# Fitting a minibinder to the mixed surface of YtxJ

How do you cover a greasy patch that is bordered by charges? The site on YtxJ, a bacillithiol system redox-active protein from Flavobacteriaceae, mixes isoleucine, methionine and phenylalanine with acidic and basic residues. Hydrophobic side chains favor burial, while charged ones pay for losing water unless they find a partner, and a binder has to accommodate both.

Target sequence: MGLFDDLFGKNDNLKSNSSLNWNYLEETDLNQIDETSFKKPVVLFKHSTRCIISKMALKEFEKQHSISSDKMDLYLLDLLNHRHISNEIAERYAVTHQSPQILVISEGKCIYHNSHDGINANHLKAFV

Starting binder: GDEEIEKVIEKLMGDPKAWRILKRIMRRIAKRNGIKLDDDAAIYDFLYQYLKKNADITDDDYLDIDFQ

Here is the predicted structure of the unmutated complex.
């Protein structure tokens, strides 16, 4: 059966569809995130580079995400190197840290979050 | 390699919470392509092929499943 080959057979390497404009949350003050969030929604994606579930969730998110960068900003947080920023996010927005986890910030507030298998890029269409 | 993929899957199956999450992810991906995964054997086979085609996922990584 060629079904699995058809599903993955072109092997365009689904991760290489990284036409997304990721900003990397490495030293950015969350005050800047809040300020940006008054102009358009800001998405924070907490990602663990050593976690297979996180890698799969990110890959599938990138494959399905279709919202223009002029309507929504995307930030990727590398939890292996920047765990302290995740703790700041959890404190500021009152959302318990999880990995992988997505948060949508608008007008300085977290208006949506989900984790693990609940991460689905199509759900973000509701916020634009 | 193939043996590395099997070892990764076996570790995930040994963690009930991680395995439950992976099954939901695999079913969602399969459903987009008209495939129904009815049991763990079907999940295993689908996940195996997924990881084989996306080999970068299984490089030197495991298996930190931080749910907290």
């Amino acid at each position: 059966m060629g079904l699995f080959d058809d599903l993955f057979g072109k092997n365009d390497n689904l991760k290489s569809n990284s036409s997304l404009n990721w900003n990397y949350l490495e030293e950015t003050d969350l005050n800047q995130i809040d300020e940006t969030s008054f102009k358009k929604p800001v998405v924070l994606f907490k990602h663990s580079t050593r976690c297979i579930i996180s890698k799969m969730a990110l890959k599938e998110f990138e494959k399905q995400h279709s919202i223009s960068s002029d309507k929504m900003d995307l930030y990727l947080l590398d939890l292996l190197n920047h765990r302290h920023i995740s703790n700041e996010i959890a404190e500021r927005y009152a959302v318990t840290h999880q990995s992988p986890q997505i948060l949508v910030i608008s007008e300085g507030k977290c208006i949506y979050h989900n984790s693990h298998d609940g991460i689905n890029a199509n759900h973000l269409k509701a916020f634009v | 390699g193939d043996e590395e993929i099997e070892k990764v899957i076996e570790k995930l199956m040994g963690d009930p919470k991680a395995w439950r999450i992976l099954k939901r992810i695999m079913r969602r991906i399969a459903k987009r392509n008209g495939i129904k995964l009815d049991d763990d054997a079907a999940i295993y086979d689908f996940l195996y092929q997924y990881l084989k085609k996306n080999a970068d996922i299984t490089d030197d990584d495991y298996l930190d499943i931080d749910f907290q």

Every structure and binding effect here was computed, and none was observed in an experiment.

The starting design had 68 residues. Its helices 2 and 3 made most of the contacts, and a long loop ran from helix 3 to the C-terminus. A script chose the mutations, and each trial was compared with the parent, meaning the best design up to that point.

## Around the target's Ile52 and Ile53

Trial 1 tested I29V, Y62E and L63V together, and they were predicted to help binding. In the binder's loop, Tyr62 had only grazed the target's Arg50, whereas Glu62 formed backbone-to-backbone hydrogen bonds with Arg50 and Ile52. Val63 stayed peripheral, like the leucine before it, and Val29 in helix 2 kept its predecessor's contact with the target's Glu60. The binder's Ile65 also gained packing on Ile53, while Phe67 lost it. A better-seated loop may explain the gain, though no single mutation can take the credit. All three were carried forward.

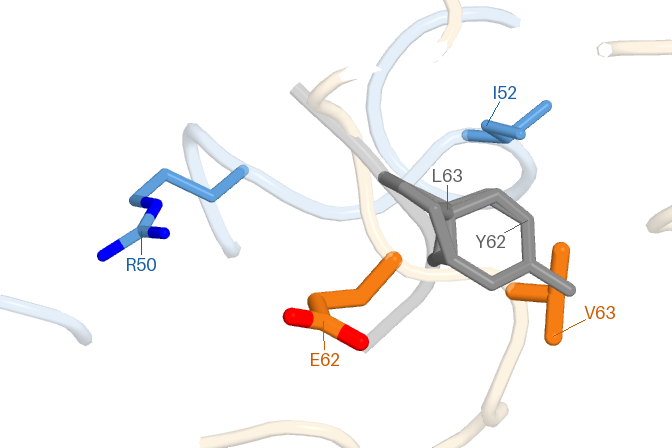
Y62E and L63V near the target's Arg50 and Ile52, with old side chains in gray, new ones in orange and target residues in blue. Only one of the repeated predictions is pictured each time, with dashes for its possible hydrogen bonds; the text goes by what most predictions agree on, which may be fewer bonds.

In trial 2, the I21A variant paralleled the parent in predicted binding and was not kept. Ile21 in helix 2 had packed against the target's Ile53, His116 and Asp117, while alanine reached only Asp117. The extra packing was apparently worth little.

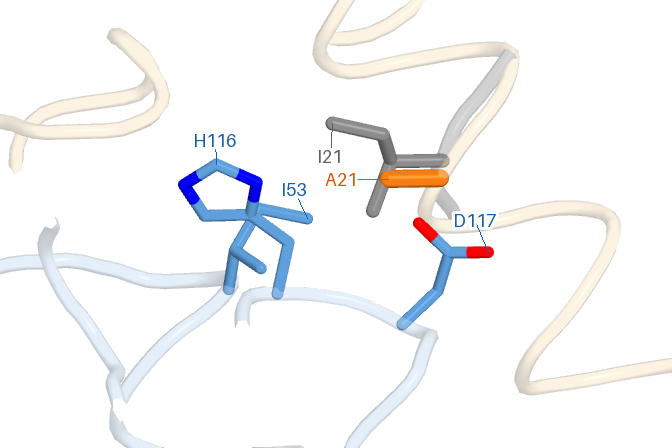
I21A beside the target's Ile53, His116 and Asp117.

The short version for trial 3, I65S: likely no change in binding, so the parent stood. The loop's Ile65 had rested on the target's Ile53 and His116, but the small, polar serine found no lasting partner. New contacts from helix 3 to the target's Met56 and Phe8 may have offset the loss.

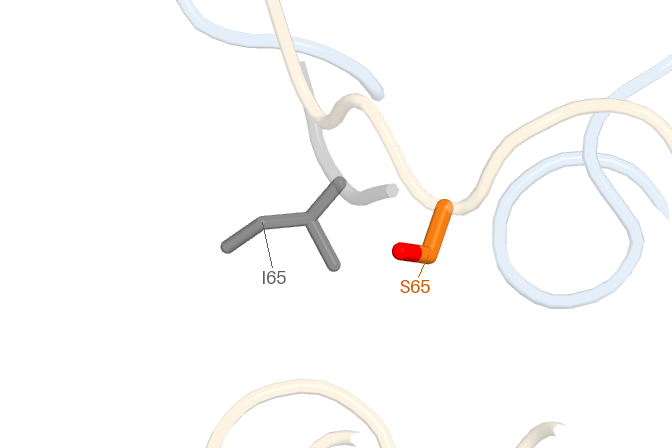
I65S, with the old binder laid onto the new pose and no target residue close enough to be drawn.

## The target's N-terminal helix and Met56

Trial 4 evaluated Q49F, which neither helped nor hurt predicted binding and was set aside. Gln49 in helix 3 already packed on the target's Phe4, and phenylalanine did the same. Pairing two aromatic rings looks attractive, but here it offered no evident advantage.

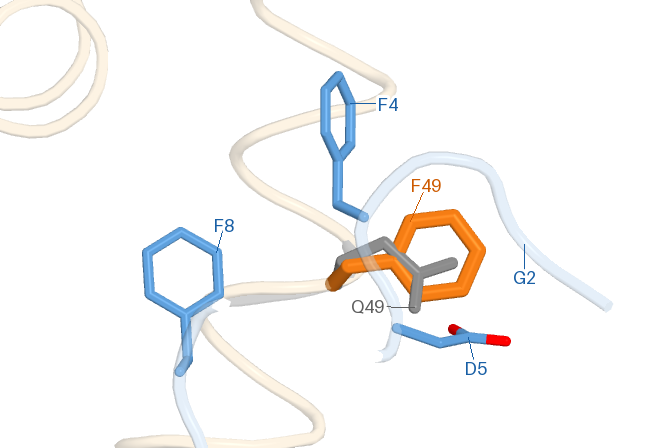
Q49F with the target's Gly2, Phe4, Asp5 and Phe8.

The trial 5 variant, carrying M26L, F46S and E62D, fell far below the parent in predicted binding. Phe46 in helix 3 had covered the target's Phe4, Leu7 and Phe8, while serine touched only Phe4. Asp62 gave up the backbone bonds to the target's Arg50 and Ile52 for one to Ser99. Leu26 in helix 2 still reached Met56, but the whole pose shifted. Either the lost aromatic cover or the displaced loop could have been costly.

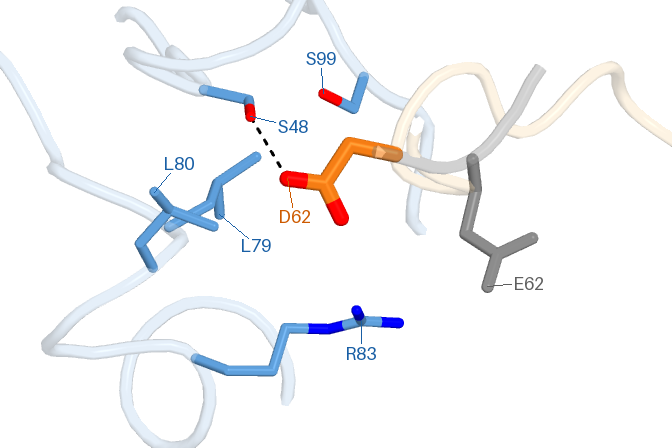
E62D with the target's Ser48, Leu79, Leu80, Arg83 and Ser99, the old binder laid onto the new pose.

Trial 6 combined R24H, L47E and I65F: likely much worse binding, with no reliable pose to inspect. In the parent, Arg24 of helix 2 formed a salt bridge with the target's Asp117, which a shorter, mostly neutral histidine would struggle to keep. L47E put a charge into helix 3 near the target's Met56, and I65F added bulk by Ile53 and His116. Any of these might have contributed.

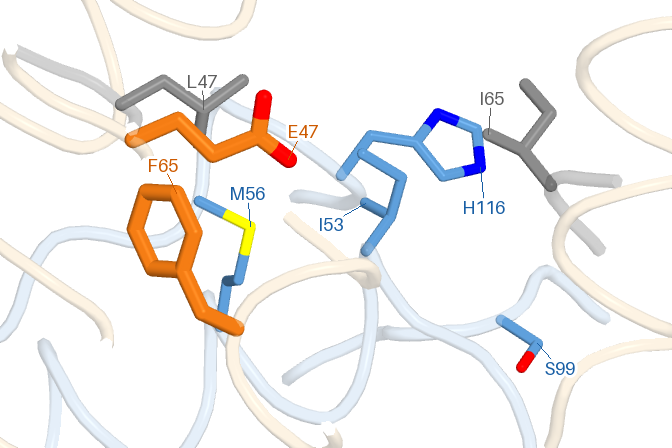
L47E and I65F with the target's Ile53, Met56, Ser99 and His116, the variant laid onto the parent's pose.

## Helix 2 and its neighbours

Trial 7 tried L22M, V29M and Q68R, which together hurt predicted binding. In helix 2, Met22 kept leucine's contacts with the target's Ile53 and Met56 and added Ile52, while Met29 stayed on Glu60. At the binder's C-terminus, Gln68 had packed against the target's Ser48, Leu79 and Leu80. Arginine lost that packing and brought its positive charge close to the target's Arg83. Repulsion is a plausible cause, but the binder's Tyr50 also lost its hydrogen bond to Glu60.

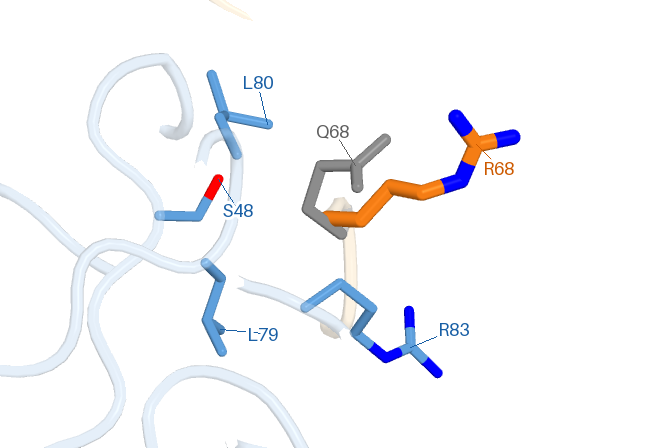
Q68R among the target's Ser48, Leu79, Leu80 and Arg83.

With L22E, N33V and N54Y, the trial 8 variant was predicted to underperform the parent by a wide margin. No trustworthy pose emerged. The binder's Leu22 had lain on the target's Ile53 and Met56, where a carboxylate would probably lose water without gaining a partner. Its Asn33 and Asn54 had touched the target's Leu7 and Lys59, respectively, and their replacements may have added to the damage.

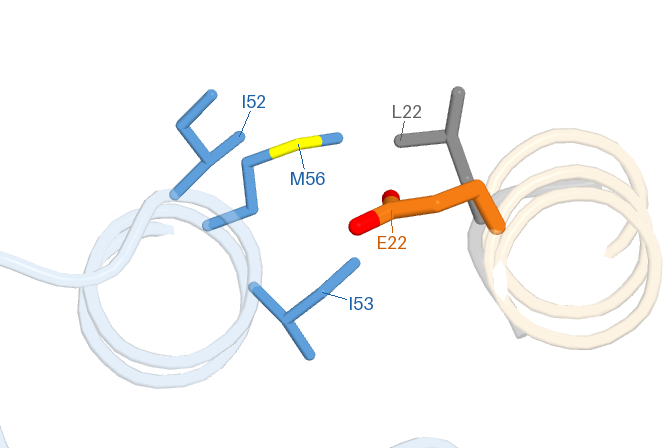
L22E by the target's Ile52, Ile53 and Met56, the variant laid onto the parent's pose.

For I21Y, R32L and I57Y in trial 9, the forecast was much weaker binding. Tyr21 kept the target's His116 and Asp117 but lost Ile53. Leu32, in helix 2, could not reproduce arginine's salt bridge to the target's Glu60 or its hydrogen bond to Gln64. In the loop, Ile57 had packed on the target's Ile52, Lys55 and Lys59, whereas tyrosine only brushed the first two. Both larger side chains thus made less contact, perhaps because rigid rings fitted poorly.

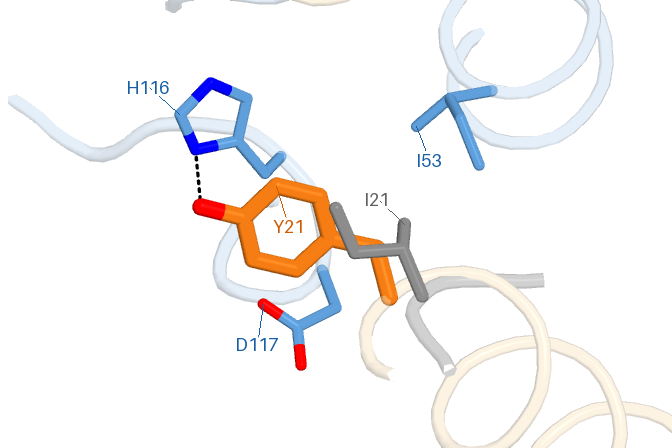
I21Y against the target's Ile53, His116 and Asp117.

Trial 10 assessed R28K, which left predicted binding about where it was, and the parent stayed. Arg28 in helix 2 had hydrogen-bonded to the backbone of the target's Asp117 and Ile119. Lysine lost the Ile119 bond but kept the other and added a salt bridge to Asp117, apparently a fair exchange.

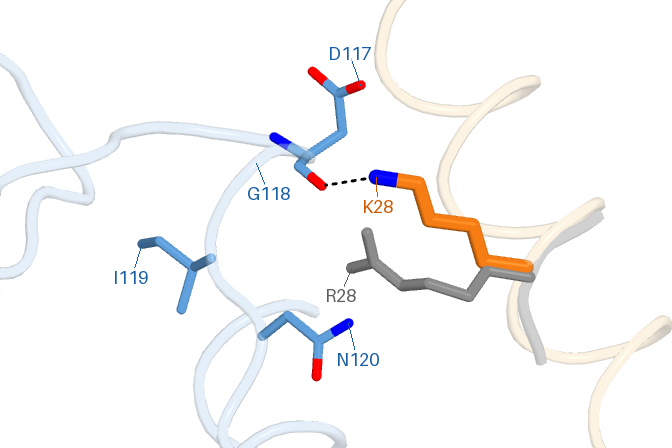
R28K beside the target's Asp117, Gly118, Ile119 and Asn120.

The R28Y, N33I and Q49L variant of trial 11 trailed the parent badly in predicted binding. Its pose was too uncertain to read. Tyrosine removed the binder's positive charge near the target's Asp117, and the other mutations swapped amides for hydrocarbons beside the target's Leu7 and Phe4. As in trial 8, a β-branched residue replaced the binder's Asn33, possibly disturbing helix 2, but neither trial isolated that change.

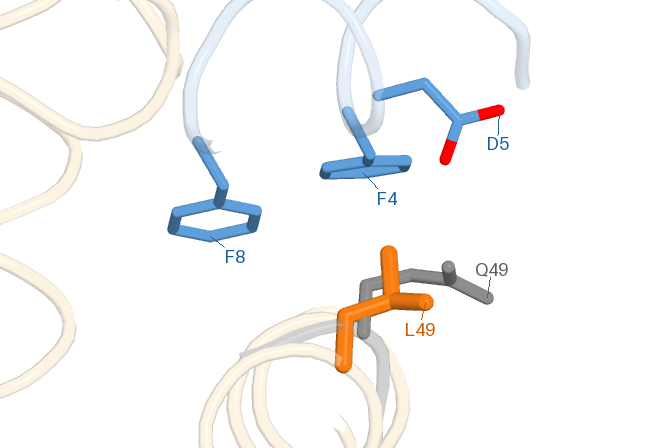
Q49L near the target's Phe4, Asp5 and Phe8, the variant laid onto the parent's pose.

Trial 12 made the single mutation L22F: likely far worse binding. The binder's Phe22 retained leucine's contacts with the target's Ile53 and Met56 and even added Ile52, so the contacts alone did not explain the drop. The ring may have been too bulky for the space. Together with the methionine and glutamate variants, this suggested a position sensitive to shape, where being hydrophobic was not enough.

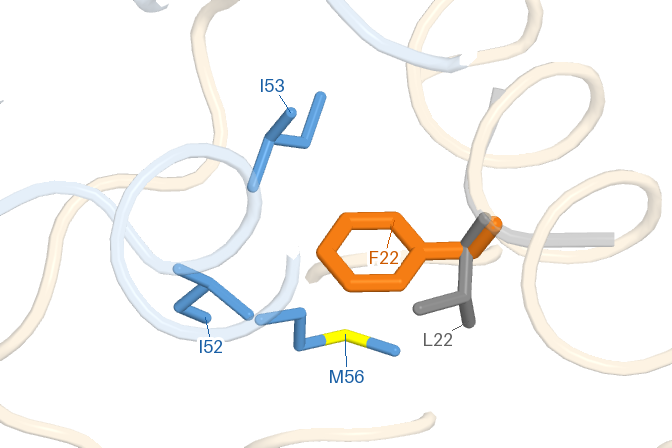
L22F against the target's Ile52, Ile53 and Met56.

## The long loop and the face beside it

Trial 13 examined F67K, which was predicted neither to help nor to hurt binding and was not adopted. Near the binder's C-terminus, Phe67 had only skimmed the target's Ser48 in this parent, and lysine made no persistent contact. There was seemingly little to lose.

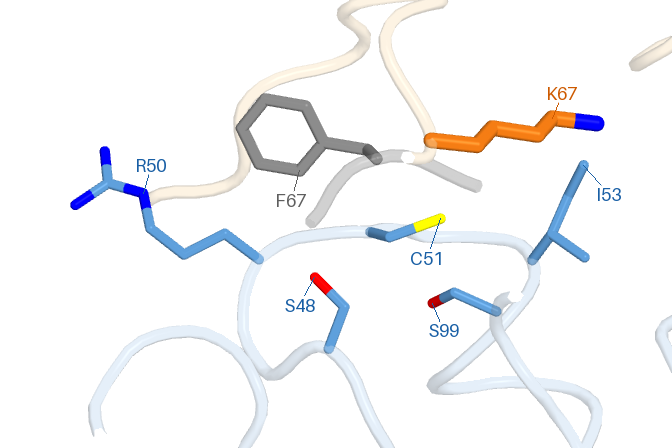
F67K with the target's Ser48, Arg50, Cys51, Ile53 and Ser99.

In trial 14, the A55F variant outperformed the parent in predicted binding. The binder's Ala55, just past helix 3, had made no steady contact. Phenylalanine reached the target's Lys55, Met56 and Lys59, and the binder's Leu47 and Leu51 also settled onto Met56. Lysine has a long hydrocarbon stem beneath its charge, so two lysines and a methionine can make a good bed for a ring. That added burial probably outweighed the lost salt bridge between the binder's Asp56 and the target's Lys59. This variant became the parent.

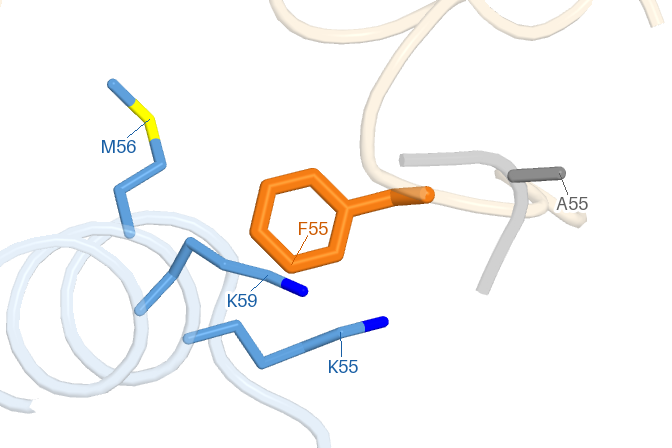
A55F with the target's Lys55, Met56 and Lys59.

The short version for trial 15, with M26L, R28F and V63F: likely much poorer binding. The binder's Leu26 kept methionine's contact with the target's Met56, and Phe63 remained marginal, as valine had been. Phe28 lost arginine's hydrogen bonds to the backbone of the target's Asp117 and Ile119 and lay against Gln64 instead. Losing that donor is a reasonable suspect, given trials 10 and 11, although M26L had also been part of trial 5.

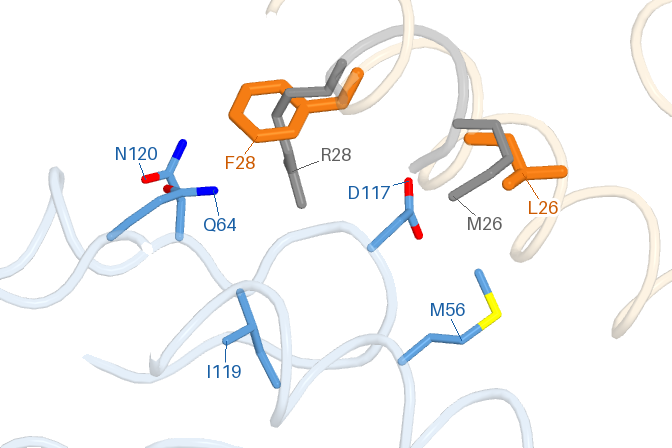
R28F and M26L with the target's Met56, Gln64, Asp117, Ile119 and Asn120.

## The rim of the interface

Trial 16 evaluated V29A, which made no real difference to predicted binding and was not retained. The binder's Val29 had touched the target's Phe8 and Glu60, and alanine kept only Glu60. A small side chain seemed sufficient at this point on helix 2.

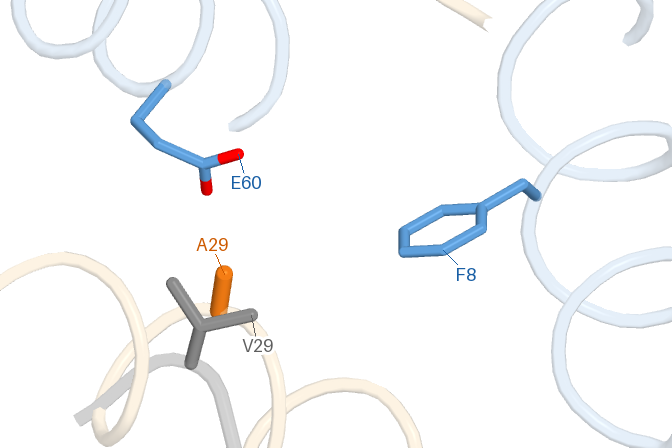
V29A near the target's Phe8 and Glu60.

The trial 17 variant, with R28K, D45A and F67E, matched the parent in predicted binding and did not replace it. The binder's Lys28 again bonded to the backbone of the target's Asp117. Position 45 in helix 3 made no stable contact as either residue. Phe67, which in this parent packed on the target's Arg50 and made a backbone hydrogen bond to Ser48, gave way to a glutamate that just grazed Arg83. With trial 13, this suggested that the ring was dispensable.

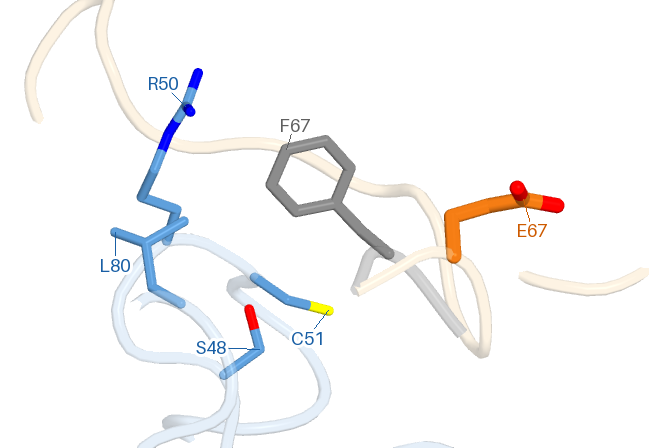
F67E with the target's Ser48, Arg50, Cys51 and Leu80.

For R32G in trial 18, the prediction was essentially no change in binding, and the parent remained. Glycine erased the binder's salt bridge to the target's Glu60 along with its hydrogen bond and packing with Gln64. Such polar contacts compete with water and can be worth little overall. By inference, losing them was probably not the main problem in trial 9.

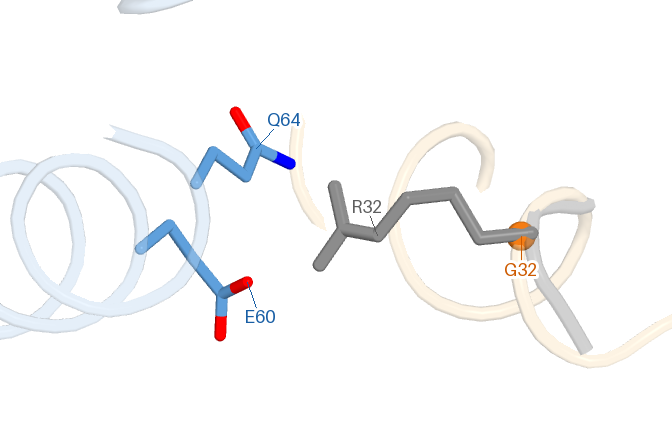
R32G beside the target's Glu60 and Gln64.

Trial 19 tested K53I, which neither improved nor weakened predicted binding and was left out. Lys53 in helix 3 had packed on the target's Phe8 and formed a salt bridge with Asp5. Isoleucine kept Phe8 and touched the target's Lys15, while the binder's Gln49 picked up a hydrogen bond to Asp5, perhaps compensating for the bridge.

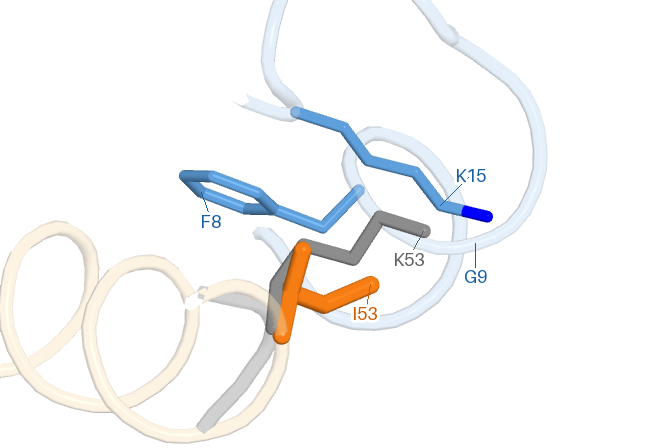
K53I with the target's Phe8, Gly9 and Lys15, the old binder laid onto the new pose.

## What this target wants

The best design came from trial 14 and carried I29V, A55F, Y62E and L63V. It had a confidently modelled interface and was predicted to bind far better than the starting design.

Final binder: GDEEIEKVIEKLMGDPKAWRILKRIMRRVAKRNGIKLDDDAAIYDFLYQYLKKNFDITDDDEVDIDFQ

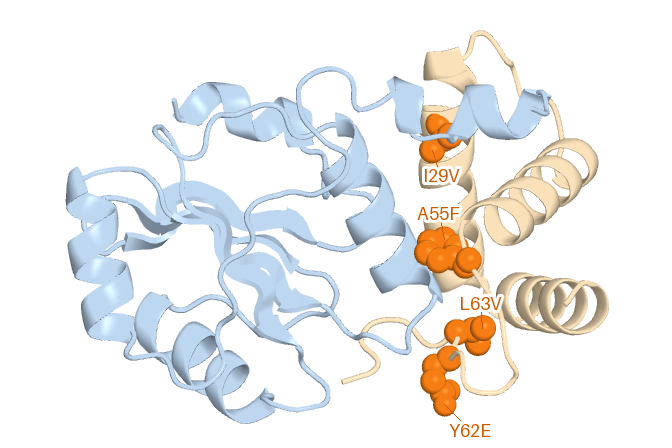
The final complex, with the target in pale blue, the binder in pale orange and the side chains that differ from the start as orange spheres.

The predictions favor well-fitted hydrophobic cover over the target's Ile52, Ile53 and Met56. The clearest evidence came from two single mutations in the binder: position 22 preferred leucine to phenylalanine, and position 55 preferred phenylalanine to alanine. The binder's Met26, Leu47, Tyr50 and Leu51 completed the packing on Met56, while Phe46 and Tyr50 covered the target's Phe8.

Among the polar contacts, the predictions favor arginine or lysine at binder position 28, donating a hydrogen bond to the backbone of the target's Asp117. They also lean toward keeping the binder's Arg24 by Asp117, Glu62 by Arg50 and Gln68 by Leu79 and Leu80, though these were changed only in combinations. Binder positions 21, 29, 32, 49, 53, 65 and 67 each tolerated a substitution with little predicted effect.

The predictions argue most directly against a bulky ring at binder position 22. More tentatively, they disfavor a charge there or at 47, a ring at 28 or 57, serine at 46, β-branching at 33, and a positive residue beside the target's Arg83.